# Fitting a minibinder to the endoribonuclease YbeY

An exposed phenylalanine sits on a strand at the heart of this site, offering its flat ring to any nonpolar partner. Around it lie more aromatic rings, acidic side chains and a long loop. The target is the endoribonuclease YbeY from Snodgrassella, and the binder is a 72-residue helical miniprotein.

Target sequence: MKVAKKKPVLQHLNQVFSLNVDNRSSANHIPVLNQWRQWIWQTCKNSYKRANIAILLCDEEEARQFNHDFRHKDYATNVLSFALNEGENMYLPDSGGLNGDLIFCPQVIEKEAMAQHKPLIAHYAHLTVHGTLHLMGYDHIDDEEAEIMEALEIRILHQLGYANPYTQDEY

Starting binder: MKLTEEEREELYEAFEEFKSSGGGFSLALNFIRQYRFAKEFIEEVKESTDDEELVEEITKFLQALLQVRARA

Every structure here is modelled, and every shift in binding is a prediction rather than a measurement. Each mutant is built from, and compared with, the best design so far, called the working design. Changes are always in the binder, and target residues are marked as such.

## 1. Gly24→Ser + Tyr35→His + Leu65→Tyr + Val68→Leu

Tyr35, on the second helix, lies against target Phe66 and Phe70 and hydrogen-bonds to target Asp69. Val68, in the tail, rests on target Phe82 and Leu84. Gly24 and Leu65 only graze the surface.

Computed binding goes down sharply, and the model finds no reliable placement for the binder. Histidine may cover the aromatic patch less well, or leucine may crowd the tail, but these effects cannot be separated.

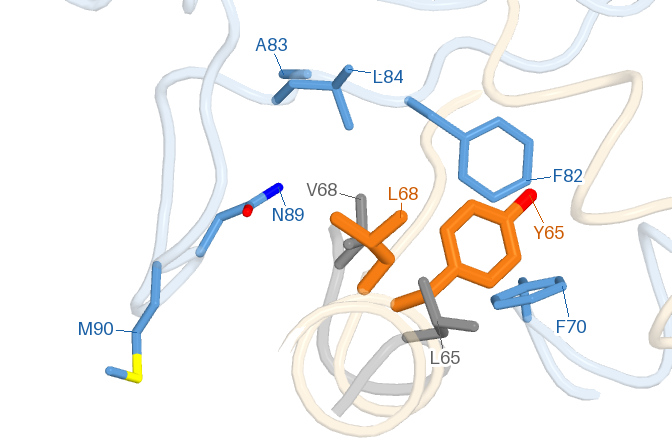
Val68→Leu and Leu65→Tyr near target Phe70, Phe82 and Leu84, with old side chains gray, new ones orange and target residues blue. The close-ups each come from a single predicted structure, whose polar contacts are dashed; a bond that most other predictions lack is treated as absent in the text.

## 2. Gly22→Met + Phe25→Tyr + Arg69→His

In the binder's first loop, Gly22 has no lasting contact, while Phe25 leans on target Asn89 and Met90. Arg69 pairs its backbone with target Ala83 and its charge with target Glu86.

The mutant is predicted to be strongly deleterious, with no dependable binding mode. Replacing glycine could restrict the loop, and histidine lacks arginine's reach and steady charge.

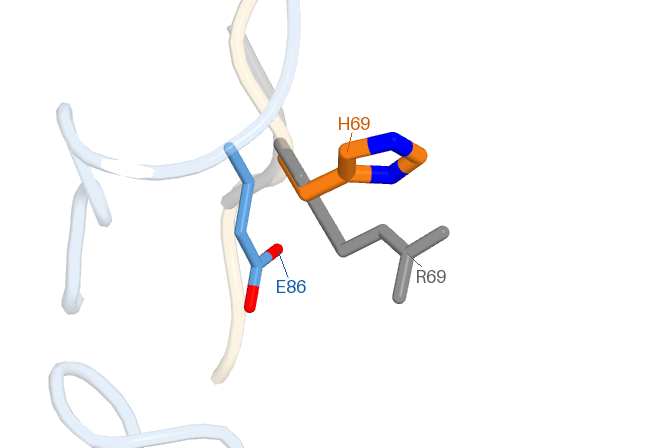
Arg69→His beside target Glu86.

## 3. Arg36→Glu + Val68→Trp + Ala72→Asp

Arg36 forms a salt bridge with target Glu62, though it also lies near target Arg24. Val68 covers target Phe82 and Leu84, and the terminal Ala72 hydrogen-bonds through its backbone to target His134 and His140.

These changes are expected to hurt badly, and the docking becomes uncertain. Glutamate would face a like charge at target Glu62, while tryptophan and aspartate bring bulk and charge to closely fitted spots.

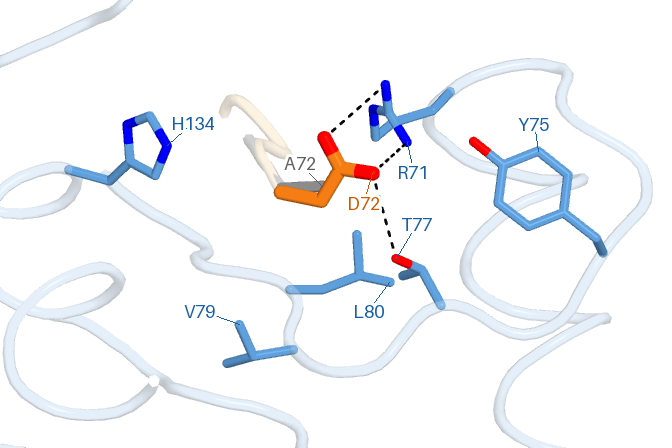
Ala72→Asp among target Arg71, Leu80 and His134.

## 4. Leu27→Phe + Arg69→Phe

Leu27, in the first loop, nestles against target Leu84 and Leu92. Arg69 supplies the salt bridge to target Glu86.

The modelled interaction gets much weaker, again without a trustworthy pose. Plausibly, one ring is too large for the leucine cluster or the other is a poor neighbor for an acid. The starting sequence remains the working design.

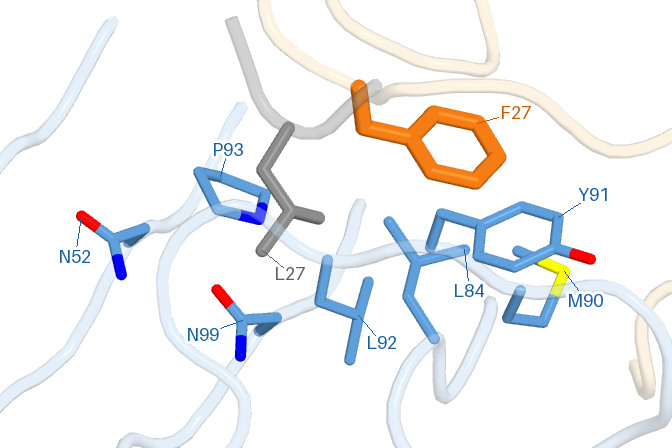
Leu27→Phe near target Leu84, Met90 and Leu92.

## 5. Gly24→Lys + Leu66→Gln

Gly24 brushes target Asn89 and Tyr91. Leu66, on the third helix, sits against target Asp69 and Phe70.

Computed binding goes up, and this mutant becomes the working design. Lys24 hydrogen-bonds to the backbone of target Glu88 and lies along target Asn89 and Tyr91, while binder Asn30 gains contact with target Ala54. Gln66 only skims target Phe70. Lysine's long stem and polar tip seem well suited to this target loop, though either change could contribute.

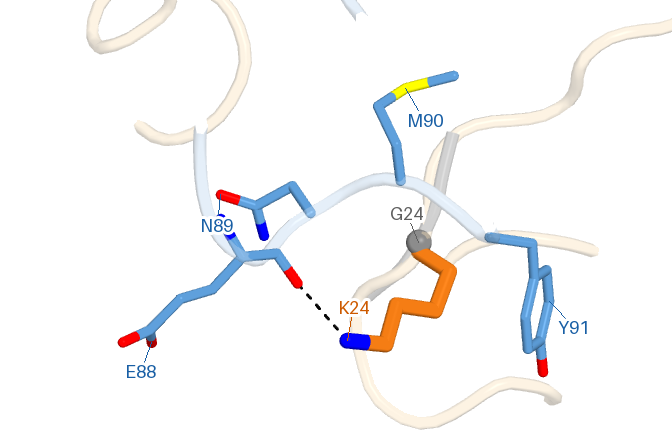
Gly24→Lys beside target Glu88, Asn89, Met90 and Tyr91.

## 6. Asn30→Ile + Phe37→Leu + Asp50→Glu

Asn30, just before the second helix, touches target Ala54. Phe37 and Asp50 make no regular contact with the target.

The combination is predicted to be deleterious. Ile30 reaches target Asn20 as well as Ala54, and the other two positions stay off the interface. However, binder Arg69 loses its backbone bond to target Ala83, hinting that a small shift has loosened the tail.

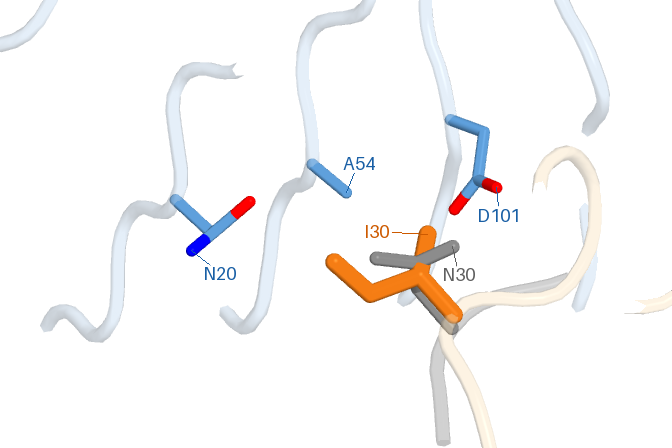
Asn30→Ile near target Asn20, Ala54 and Asp101.

## 7. Phe18→Gln + Arg33→Ser + Ala70→Val + Arg71→Gln

Phe18 and Arg33 lightly touch target Asn89 and Asp22, respectively. Ala70 tucks against target Phe70, Arg71 and Phe82. The binder's Arg71 bridges to target Glu86 and Asp139 and hydrogen-bonds to the backbones of target Ser81 and His134.

Computed binding falls steeply. Gln71 keeps the bond to target Ser81 and hydrogen-bonds to target Asp139, but cannot form salt bridges. Val70 keeps alanine's neighbors, Ser33 bonds to target Arg24, and binder Phe31 lets go of target Asp101. Losing charge beside the acids is a likely cause, although it is not tested alone.

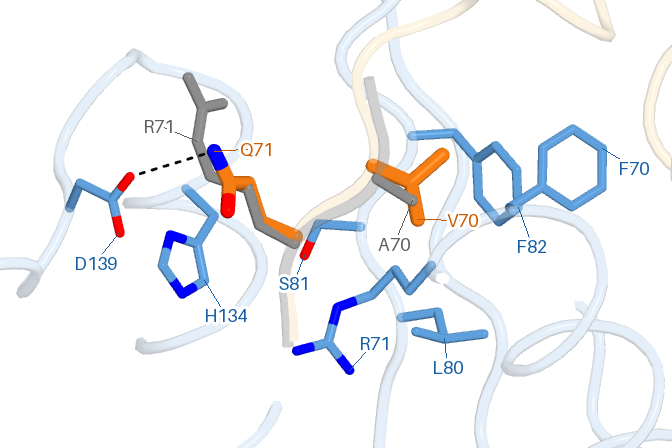
Arg71→Gln and Ala70→Val near target Phe70, Ser81, Phe82, His134 and Asp139.

## 8. Ser21→Asn + Ile32→Val + Gln67→Lys

Ile32, on the second helix, fits against target Leu56, Asp101 and Ile103. Neither Ser21 nor Gln67 holds on to the target.

The modelled interaction gets weaker. Val32 keeps those neighbors and adds target Phe66, while Asn21 and Lys67 make glancing contact with the target's long loop. The contacts offer no clear explanation.

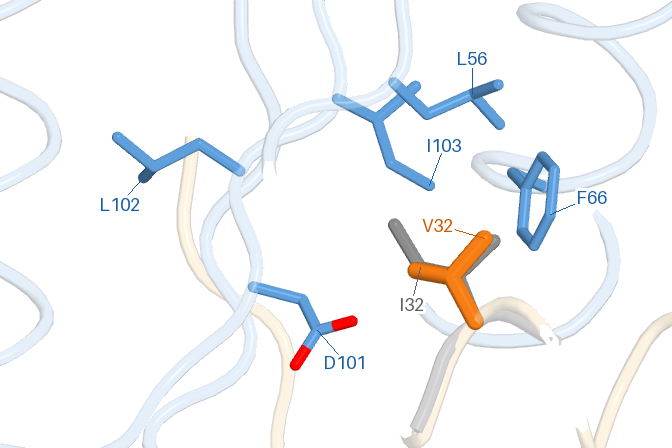
Ile32→Val among target Leu56, Phe66, Asp101 and Ile103.

## 9. Ser21→Asn + Asn30→Ile + Ile32→Val

Ser21 is free of the target, Asn30 meets target Ala54, and Ile32 occupies the patch around target Leu56 and Ile103.

This set is expected to hurt considerably. Ile30 adds target Asn20 and Val32 adds target Phe82, but Asn21 finds no partner. Binder Lys24 slips off target Tyr91, and binder Arg33 approaches the like-charged target Arg24. The loop may be settling less favorably.

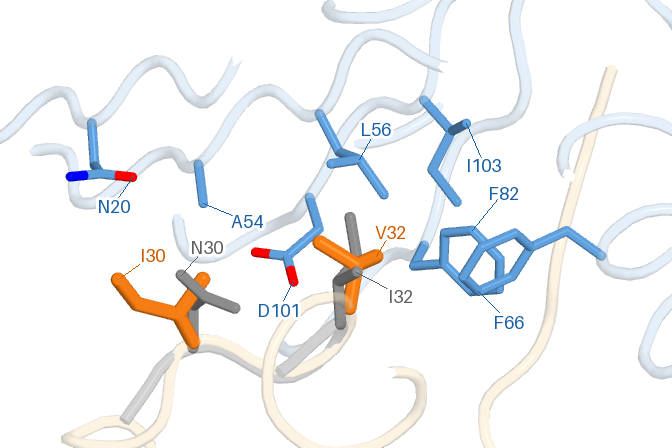
Ile32→Val and Asn30→Ile near target Asn20, Ala54, Leu56, Phe82 and Ile103.

## 10. Asn30→Ile + Ile32→Val

Here Ser21 stays, and only the residues facing target Ala54, Leu56 and Ile103 change.

The pair is predicted to be highly deleterious. Ile30 has no steady partner, and Val32 leaves its patch, touching only target Phe66. Binder Lys24 loses target Tyr91, and the tail's backbone bond to target Ala83 breaks. The binder appears to have shifted across the site.

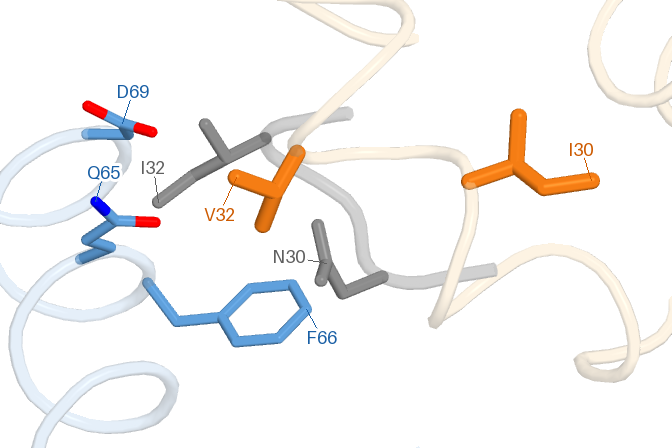
Ile32→Val and Asn30→Ile near target Gln65, Phe66 and Asp69, with the old binder laid onto the new pose.

## 11. Gln66→Arg + Ala70→Asn

Gln66 skims target Phe70, and Ala70 sits against target Phe70, Arg71 and Phe82.

Computed binding drops a long way. Arg66 leans more fully on target Phe70, while Asn70 keeps both rings but loses target Arg71. A polar amide may be poorly satisfied between aromatic rings, though the arginine could share the blame.

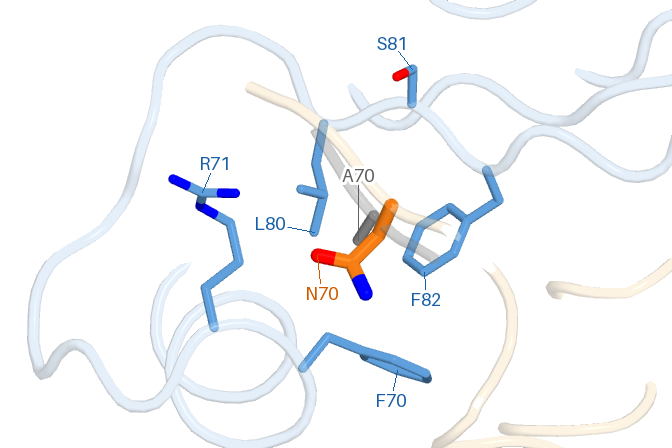
Ala70→Asn among target Phe70, Arg71 and Phe82.

## 12. Ser21→Asn + Leu27→Pro + Asn30→Ile + Ile32→Val

In the working design, Leu27 rests on target Met90. Ser21 has no partner, Asn30 touches target Ala54, and Ile32 covers target Leu56 and Ile103.

The mutant is predicted to be beneficial and becomes the working design. Pro27 stays on target Met90, Asn21 meets target Tyr91, Ile30 adds target Asn20, and Val32 holds its patch. Binder Phe25 gains a backbone hydrogen bond with target Tyr91.

Only the proline separates this sequence from mutant 9, so it makes the difference in this background. Its ring restricts the backbone and probably sets the loop in a shape that accommodates the other changes.

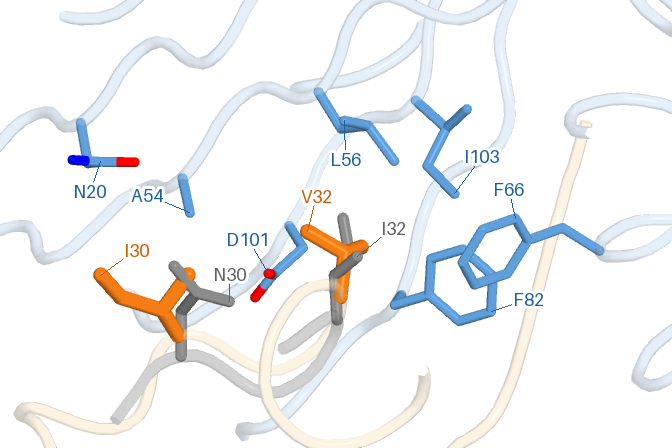
Ile32→Val and Asn30→Ile beside target Asn20, Ala54, Leu56, Phe66 and Ile103.

## 13. Asn21→Trp + Pro27→Leu + Val68→Met + Ala72→His

Asn21 and Pro27 contact target Tyr91 and Met90, respectively. Val68 lies on target Phe82 and Leu84, and Ala72 sits by target Arg71, His134 and His140.

The modelled interaction weakens greatly, and no convincing pose emerges. Removing the proline fits the gap between mutants 9 and 12, but the three other enlarged side chains could also obstruct docking.

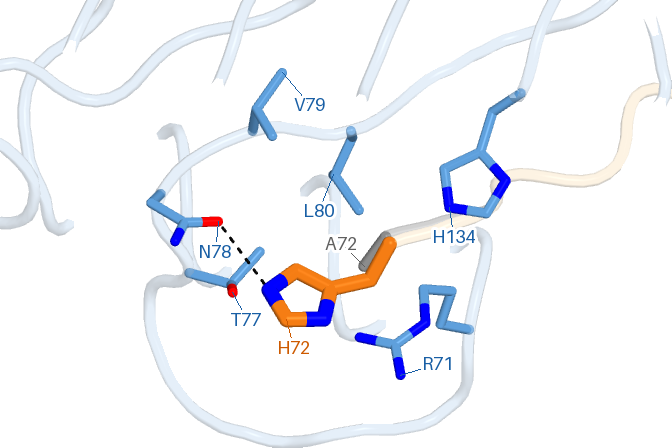
Ala72→His near target Arg71, Leu80 and His134.

## 14. Gln34→Ile + Leu65→Met + Arg69→Lys

Gln34 is off the interface, and Leu65 grazes target Phe70. Arg69 now touches target Glu86, bridges to target Asp139 and bonds to the backbone of target Ala83.

These changes are expected to help, and all three carry forward. Ile34 and Met65 engage the target no more than their predecessors, and Lys69 retains only the backbone bond. Elsewhere, binder Pro27 gains target Asn99 and binder Arg36 regains target Phe66. The gain may come from subtle reseating, and the salt bridge at position 69 appears dispensable.

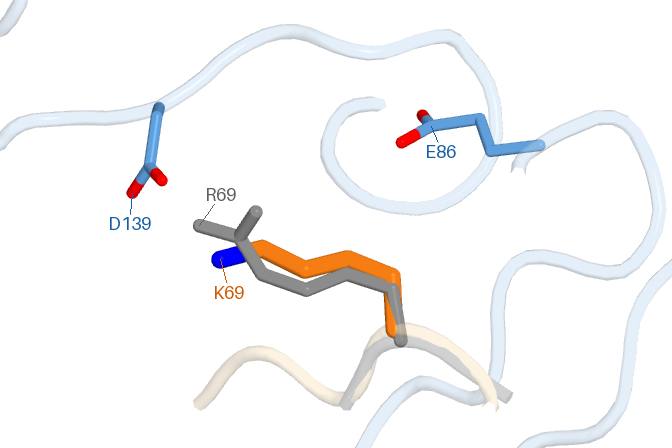
Arg69→Lys near target Glu86 and Asp139.

## 15. Pro27→Glu + Leu29→His + Ile30→Asn + Ala64→Glu

Pro27 sits on target Leu92 and Asn99, Leu29 brushes target Leu84 and Asp101, and Ile30 meets target Asn20. The backbone of Ala64 hydrogen-bonds to target Asn89.

Computed binding goes down. His29 makes a backbone hydrogen bond to target Tyr91, but Glu27, Asn30 and Glu64 keep only faint contacts. Binder Phe25 trades its backbone bonds with target Asn89 and Tyr91 for one with target Met90, suggesting that the more polar, proline-free loop slips out of register.

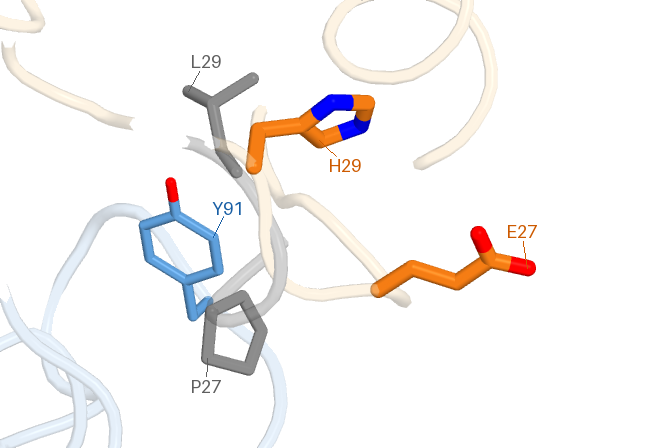
Pro27→Glu and Leu29→His near target Tyr91, with the old binder laid onto the new pose.

## What this target wants

The best design is mutant 14, which accumulates the changes of mutants 5, 12 and 14. Its predicted binding is far stronger than the starting binder's, and its interface is modelled with confidence.

Final binder: MKLTEEEREELYEAFEEFKSNGGKFSPALIFVRIYRFAKEFIEEVKESTDDEELVEEITKFLQAMQQVKARA

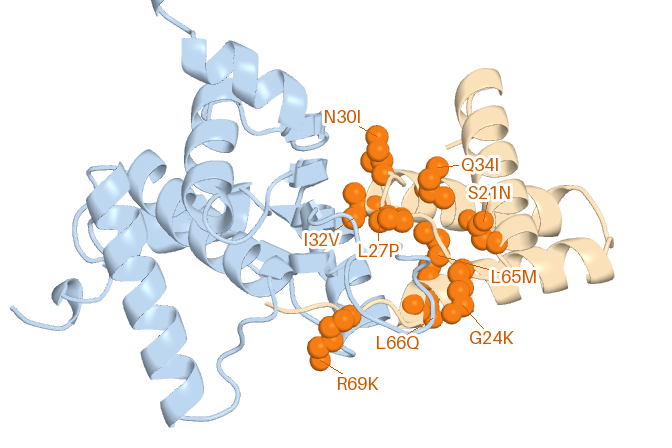
The final complex, with the target pale blue, the binder pale orange and side chains that differ from the start as orange spheres.

The predictions favor a nonpolar center, with binder Phe31, Val32 and Tyr35 covering target Leu56, Phe66, Phe70, Phe82 and Ile103. Positive side chains line its edge: binder Arg33, Arg36 and Lys39 pair with target Asp22, Glu62 and Asp69, respectively.

In the first loop, they favor Lys24 reaching target Glu88, Phe25 pairing its backbone with target Asn89 and Tyr91, and a rigid Pro27. Ile30 and Val32 come out ahead only alongside that proline.

In the tail, they favor small nonpolar residues at binder positions 68, 70 and 72, backbone pairing with target Ser81 and Ala83, and binder Arg71 reaching target Glu86 and Asp139. Position 69 accepts lysine or arginine.

The models argue against enlarging the small tail residues, removing positive charge at positions 36, 69 or 71, and giving up the proline. Most of these warnings come from mutants with several changes, so they are firmer as a pattern than for any single residue.